The binder covered a mostly helical face of a DUF2059 domain-containing protein from Aquimarina, along with a short loop, where exposed hydrophobic side chains lay among polar and charged ones. It was an antibody Fv, numbered here sequentially along each chain. All structures and binding outcomes were computed, not measured.

Target: MKNRFIGLVLFFIISLQSIAQQPTLTESVTQYLNINGTTEQYEHAVSSLLVMLKQQYASKNVPDTVWDELSQHKPTAINQIKAMLVSAYRSHFDQVEINDMIDFYKTPTGQQMIKDQTKLTQEDRDKMSFFYNSPTGKKILDESDALNKSVSEISENWSRGLYKSMTALLAEKGYVL

Starting design: VH: QVQLQQSGPELVRPGASVKMSCKASGYFFLFSKIHWVKQRPGQALEWIGMIKTYIDKVTLNQKFRGKATLNVDKSSNTAYMQLSSLTSEDSAVYYCARYKGSKLYWGQGTTLTVSS VL: DIQMTQSPASLSASVGETVTITCRASENVYYRLTWYQQKQGKSPQLLVYNFFKLGEGVPSRFSGSGSGTQFSLKINSLQPEDFGGYFCQHYYLSFWTFGGGTKLEVK

Structure prediction before any mutation:
Amino acid sequence: MKNRFIGLVLFFIISLQSIAQQPTLTESVTQYLNINGTTEQYEHAVSSLLVMLKQQYASKNVPDTVWDELSQHKPTAINQIKAMLVSAYRSHFDQVEINDMIDFYKTPTGQQMIKDQTKLTQEDRDKMSFFYNSPTGKKILDESDALNKSVSEISENWSRGLYKSMTALLAEKGYVL
Amino acid sequence: QVQLQQSGPELVRPGASVKMSCKASGYFFLFSKIHWVKQRPGQALEWIGMIKTYIDKVTLNQKFRGKATLNVDKSSNTAYMQLSSLTSEDSAVYYCARYKGSKLYWGQGTTLTVSS
Amino acid sequence: DIQMTQSPASLSASVGETVTITCRASENVYYRLTWYQQKQGKSPQLLVYNFFKLGEGVPSRFSGSGSGTQFSLKINSLQPEDFGGYFCQHYYLSFWTFGGGTKLEVK
Repeated sequence: MKNRFIGLVLFFIISLQSIAQQPTLTESVTQYLNINGTTEQYEHAVSSLLVMLKQQYASKNVPDTVWDELSQHKPTAINQIKAMLVSAYRSHFDQVEINDMIDFYKTPTGQQMIKDQTKLTQEDRDKMSFFYNSPTGKKILDESDALNKSVSEISENWSRGLYKSMTALLAEKGYVL
Repeated sequence: QVQLQQSGPELVRPGASVKMSCKASGYFFLFSKIHWVKQRPGQALEWIGMIKTYIDKVTLNQKFRGKATLNVDKSSNTAYMQLSSLTSEDSAVYYCARYKGSKLYWGQGTTLTVSS
Repeated sequence: DIQMTQSPASLSASVGETVTITCRASENVYYRLTWYQQKQGKSPQLLVYNFFKLGEGVPSRFSGSGSGTQFSLKINSLQPEDFGGYFCQHYYLSFWTFGGGTKLEVK
């Protein structure tokens, strides 16, 4: 009894699964700054600078269209501060540590810390304690002094440069204090 | 050096409200967390709360909920604290403070006297 | 809520003595602890931050130590200018907690 198999020509479409490239350290730090609330913090800082400038220029009758044009520079300003902060974070943390930090801030506990820390439960505090006892958590604490100093200096220099850039744009349009 | 200049002494009646100020020198009050602290004569410091100047977000010690209100005026680099329904227990020196890096810088204090 | 218990509340000592002031946290503290000196009628002045680091211009006779829930400020060879108030501060995120303070007086 012979079994005969008829050969079928099958075209296998090799799905190139996106071999998910592991994110670079730069990409991972960028994600961390977005998820930990830092990016939003600087977005609000740019908006606050524009409010301050509107008040300073109140007597100059600057049209709203000029203010709208200045606000279009916000994405560029945010990208500049993020690039500088990424550089600072990369000097203090490796890929594993940044991944652990991202994973923690993705949790409901991590998000509640950003949203309203007065509403942290005992369960939240226990999860925080567990994280900060980890090797990564201890590294965050050990590096925090140097990192906070670097971030403060970066933020001050960036804000000064942004103020100067915005006042220069106003001057180009004929508005001077 | 970051300087925090606080408003002058206040003498007020029980039941009134008072508003005190904390003005930052330098360019960028906009990135500050301004903390407020109470100290009664001869007593320990008490943390009142903090305001993130860049988003106007306030975190208060629950003891001061309904007592203290924290605000900022971004155009003048000035933080404000209002105390309401004053009693003699509110008589204290009030400090503002902020970080630069990991170092904490204090204002000179505002003395509040609540007298009948 | 984390509570800070500072001891002693008052302490008498002579110039040249070594003293130790202690703060205890009610829970395991993995975060920063700071020590301040406060003269009467003045704002606090930084002594020790980030557990063990001396503030700018602070004499080396001051030192911080501790871990977990127990922290100490040590003052070696007291000088006349060292008499005054001392307190610890713990902070986590935006929350601050102060120790009750220690009044260091000349004997």

Each design was made from the reference, the best so far, and compared with it.

## Design 1: Three edits across both chains

The edits were heavy-chain K52R and light-chain Y92L+F95L. K52 had no steady contact, Y92 lay against target M128, and F95 against target Q117 and T118. Predicted binding improved, making this the reference. Both leucines kept those contacts, and L92 added target R125, suggesting that neither site needed a ring. R52 only grazed the target.

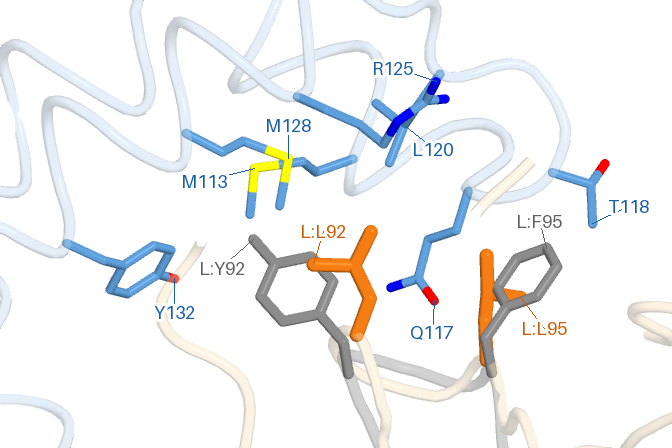
Light-chain Y92L+F95L near target Q117, T118, R125 and M128, with old side chains gray, new ones orange and target residues blue. Dashes in these pictures mark polar contacts in a single prediction; the description keeps to bonds found in a majority of the models.

## Design 2: Two light-chain tyrosines

Light-chain Y30F+Y49N changed one tyrosine resting on target Y132 and L141 and another brushing target D145. The design scored below the reference and was dropped. F30 moved to target M128 and S129, while N49 stayed marginal. Light-chain K53 lost its salt bridge to target D145, a possible cause.

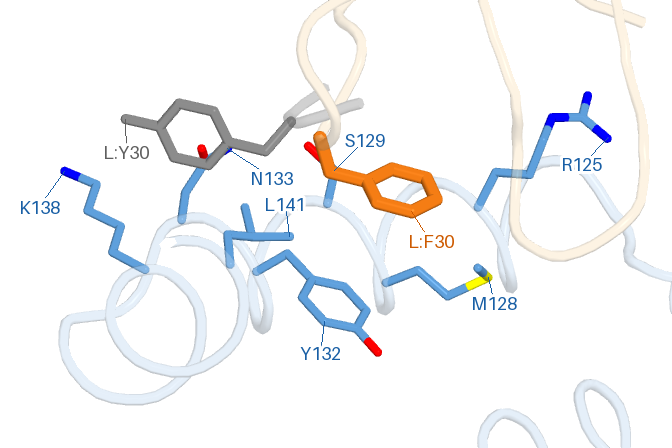
Light-chain Y30F near target M128, S129, Y132 and L141.

## Design 3: Larger heavy-chain side chains

In heavy-chain L30F+Y54W, the leucine had touched target S159. The tyrosine had contacted target A45 and hydrogen-bonded to Q41 and, through backbone, S48. This pair scored above the reference and replaced it. F30 spanned target A45, S48, L49 and S159, while W54 retained the Q41 bond and A45 contact. The phenyl ring probably covered this partly hydrophobic patch more fully, though neither edit was tested alone.

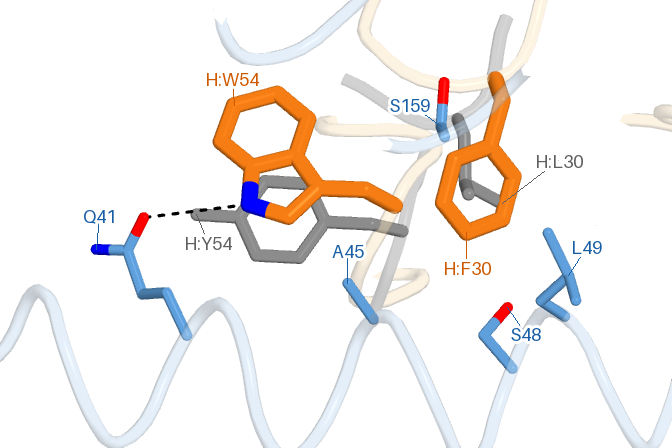
Heavy-chain L30F+Y54W with target Q41, A45, S48, L49 and S159.

## Design 4: An aspartate, a tyrosine and a serine

Heavy-chain D56Q came with light-chain Y31H+S94K. D56 had hydrogen-bonded to target S48, Y31 had touched target L141, and S94 had a backbone hydrogen bond to target Q117. Predicted binding fell sharply, so the reference stood. Q56 and H31 made no steady contacts, and K94 hardly reached target Q117. The combined losses may explain the drop.

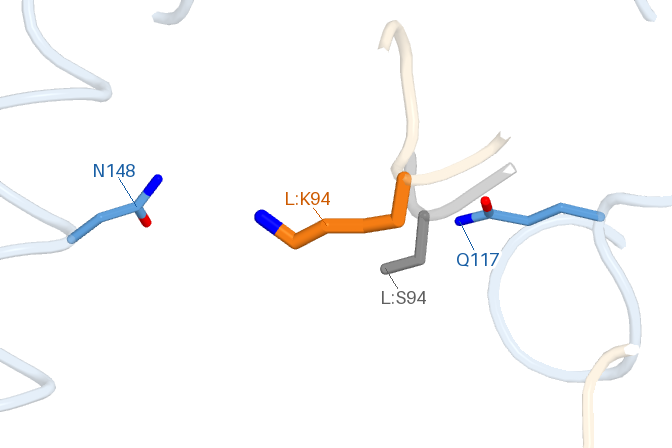
Light-chain S94K near target Q117.

## Design 5: Two arginines

Heavy-chain F30R replaced the ring on target A45, S48, L49 and S159, and light-chain K53R replaced the salt-bridge partner of target D145. The result scored far below the reference and was discarded. No pose could be modelled with confidence. Placing a charge against alanine and leucine was a plausible problem, but K53R could also have contributed.

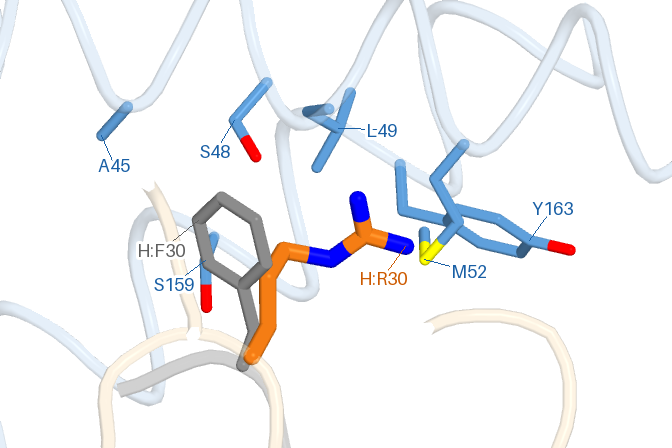
Heavy-chain F30R, laid onto the earlier design's pose, near target A45, S48, L49 and S159.

## Design 6: A hydroxyl added, another removed

Heavy-chain F31Y was paired with light-chain S94A. F31 had nestled among target Y42, A45, S155, W158 and S159, while S94 made its backbone bond to target Q117. Predicted binding was essentially unchanged, and the reference stayed. Y31 touched target S155 and E156 instead, and A94 only skimmed Q117. New hydrogen bonds elsewhere, including heavy-chain I55 to target H44, may have compensated.

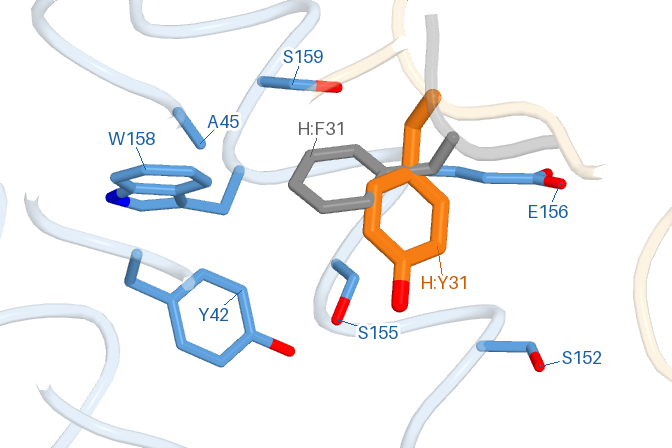
Heavy-chain F31Y among target Y42, S155, E156 and W158.

## Design 7: Neighboring phenylalanines

Heavy-chain F30L+F31L removed both rings from the patch bounded by target Y42, L49 and W158. The design scored about level with the reference and was not adopted. L30 touched target W158 and S159, and L31 target Q41 and Y42. Heavy-chain W54 spread onto target S48, L49 and M52, perhaps replacing the lost hydrophobic coverage.

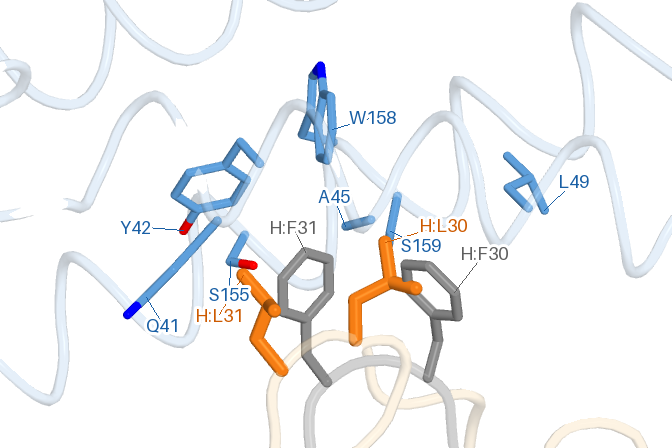
Heavy-chain F30L+F31L near target Q41, Y42, W158 and S159.

## Design 8: Two light-chain loops

Next came light-chain R32T+L92I+L93N. R32 had grazed target L141 and S144, L92 had contacted target M128, and L93 target M113 and Q117. Predicted binding was reduced, and the edits were dropped. T32 had no steady partner, I92 made only glancing contacts, and N93 kept just target Q117. Poorer hydrophobic packing on the two methionines was a likely contributor.

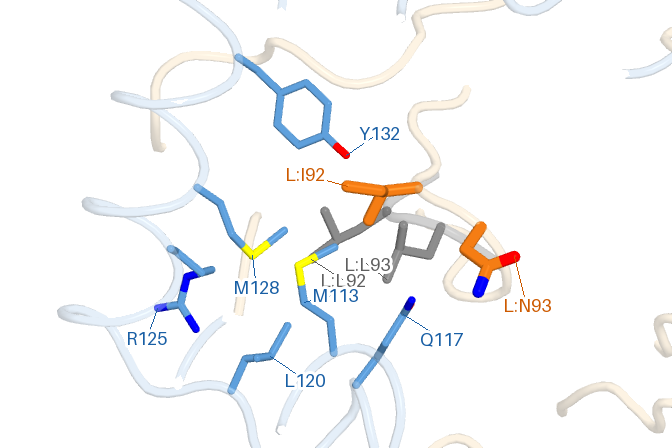
Light-chain L92I+L93N near target M113, Q117 and M128.

## Design 9: An asparagine in each chain

Heavy-chain F31N changed the ring beside target Y42 and W158, while light-chain N50M changed a hydrogen-bond partner of target D145. The pair scored below the reference and went no further. N31 traded its packing for a hydrogen bond to target Q41, and M50 merely brushed D145 and its neighbors. Both swaps plausibly mismatched the surface: an amide for aromatic neighbors, and a hydrophobe for a carboxylate.

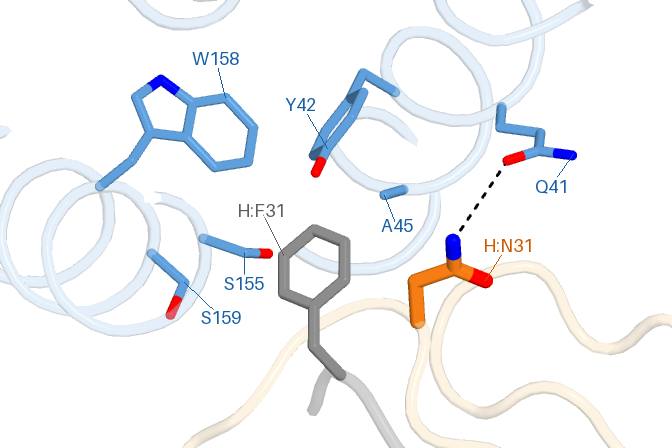
Heavy-chain F31N near target Q41, Y42 and W158.

## Design 10: Adjacent light-chain tyrosines

The edits were light-chain Y30F+Y31N. Y30 had packed against target M128, S129 and Y132 and hydrogen-bonded to the R125 and S129 backbone, while Y31 touched target L141. Predicted binding improved, and this became the reference. F30 settled on target S129, Y132 and L141. N31 had no steady contact, but light-chain R32 gained a hydrogen bond to the target L141 backbone. Since Y30F also appeared in design 2, its value probably depended on context, perhaps on the room left by N31.

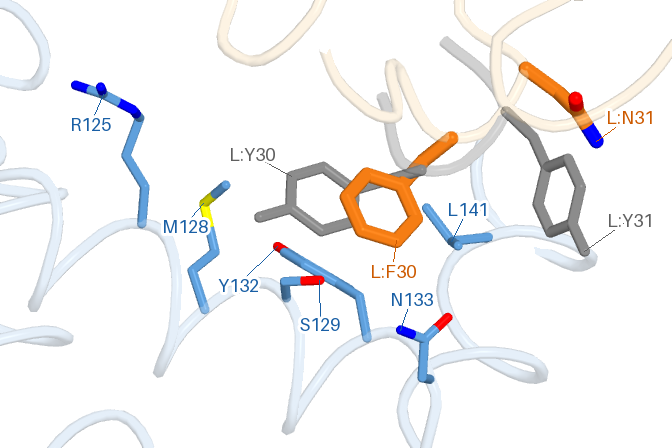
Light-chain Y30F+Y31N near target S129, Y132 and L141.

## Design 11: A smaller side chain on each side

Heavy-chain F31L joined light-chain L93A. F31 still sat by target Y42 and W158, and L93 now contacted target Q117 and M128, with a backbone bond to Q117. The design scored far below the reference and was set aside. The pose shifted, L31 touched only target Y42, and A93 kept only the backbone bond. F31L had been tolerated in design 7, which cast some suspicion on L93A.

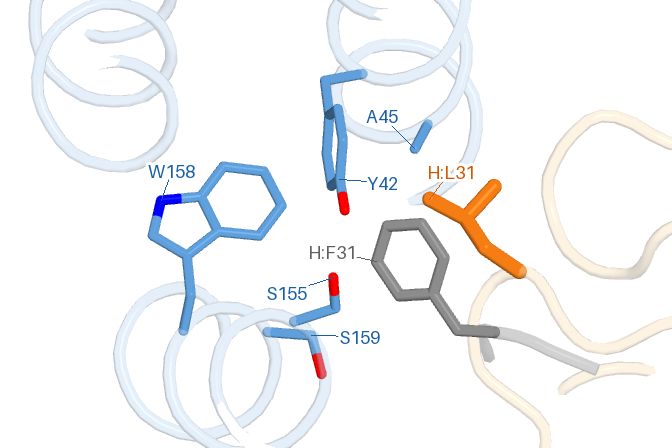
Heavy-chain F31L near target Y42, A45 and W158.

## Design 12: Adding a tyrosine

Heavy-chain F31L+S32Y and light-chain L93A repeated those edits and also changed a serine with no steady contact. Again predicted binding was greatly reduced, leaving the reference in place. Y32 hydrogen-bonded to target E156, and L31 contacted target Q41, Y42 and S155, but A93 barely met Q117. The new bond apparently could not offset the lost packing.

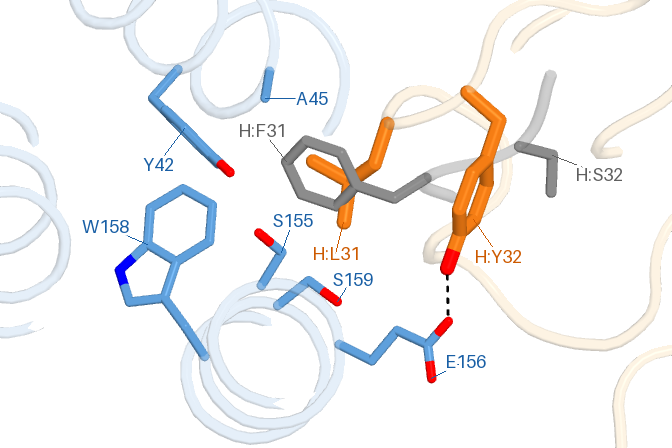
Heavy-chain F31L+S32Y near target Y42, S155 and E156.

## Design 13: An arginine and a phenylalanine

Heavy-chain R52S altered a residue that only grazed target Q117, and light-chain F30L altered the ring on target S129, Y132 and L141. This design scored below the reference and was not kept. S52 had no steady contact, and L30 held only target Y132. Leucine may have been too small to span the patch, although hydrogen bonds to target Q41, S48 and Q117 also disappeared.

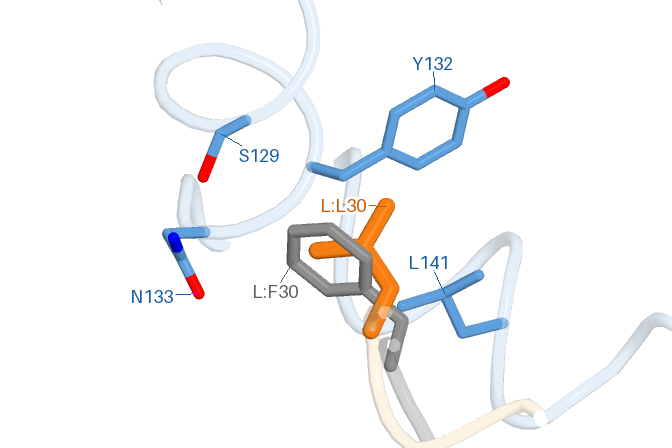
Light-chain F30L with target S129, Y132 and L141.

## Design 14: The third light-chain loop

Light-chain L93A+S94G trimmed the leucine on target Q117 and M128 and a serine that no longer had a steady partner. Predicted binding dropped steeply, and the reference remained. A93 held target Q117 but lost M128, while G94 made no steady contact. Every design containing L93A scored far lower, suggesting that the leucine's reach mattered, though glycine may also have loosened the loop.

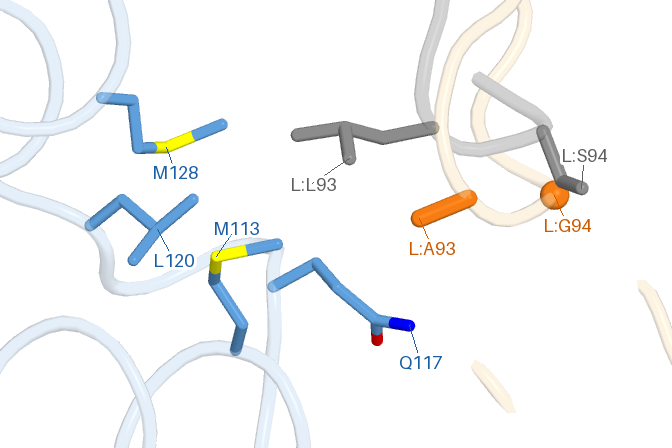
Light-chain L93A+S94G near target Q117 and M128.

## Design 15: A serine and a valine

Heavy-chain S32Y+V58A changed two residues without steady target contacts. Predicted binding stayed about the same, so neither was carried forward. Y32 again hydrogen-bonded to target E156, and A58 remained out of contact. The pose shifted, and heavy-chain F30 lost target L49 while W54 lost its bond to target Q41, so gains and losses may have cancelled.

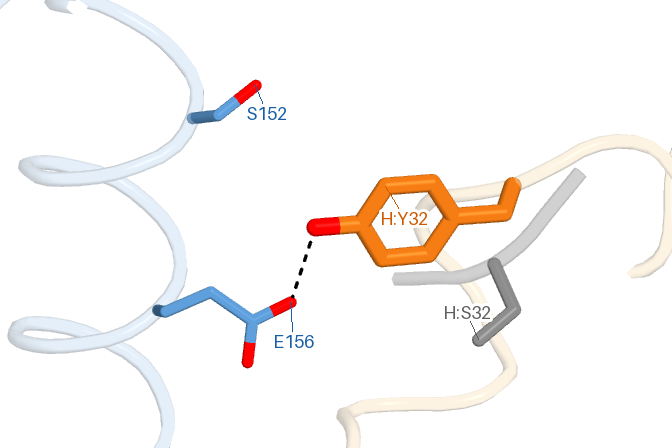
Heavy-chain S32Y near target S152 and E156.

## What the predictions favored

Design 10 was the best overall, scoring far above the start with a confidently modelled interface. It carried heavy-chain L30F+K52R+Y54W and light-chain Y30F+Y31N+Y92L+F95L.

Final design: VH: QVQLQQSGPELVRPGASVKMSCKASGYFFFFSKIHWVKQRPGQALEWIGMIRTWIDKVTLNQKFRGKATLNVDKSSNTAYMQLSSLTSEDSAVYYCARYKGSKLYWGQGTTLTVSS VL: DIQMTQSPASLSASVGETVTITCRASENVFNRLTWYQQKQGKSPQLLVYNFFKLGEGVPSRFSGSGSGTQFSLKINSLQPEDFGGYFCQHYLLSLWTFGGGTKLEVK

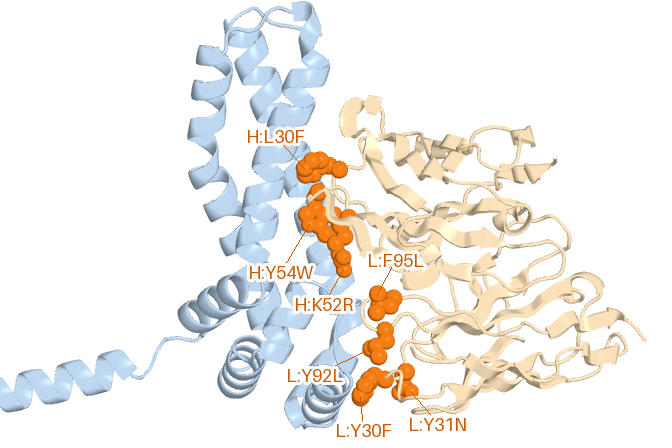
The final complex, with the target pale blue, the binder pale orange and side chains that differ from the start as orange spheres.

The predictions favored large hydrophobic side chains at heavy-chain 30 and 31, over target Y42, A45, L49 and W158. Phenylalanines served well beside heavy-chain W54, though paired leucines or a tyrosine at 31 were tolerated. On the light chain, they favored a ring at 30 against target Y132 and L141, and leucine at 93 against target Q117 and M128.

Polar partners completed the modelled interface. Light-chain N50 and K53 engaged target D145, light-chain E27 paired with target R125, and light-chain R32 bonded to target L141 and S144. Heavy-chain W54 bonded to target Q41, and heavy-chain K57 to the target I114 and K115 backbone.

Although edits were always tested in groups, the predictions argued against arginine at heavy-chain 30, asparagine at heavy-chain 31, losing the bonds to target D145 and, most consistently, shrinking light-chain L93 to alanine.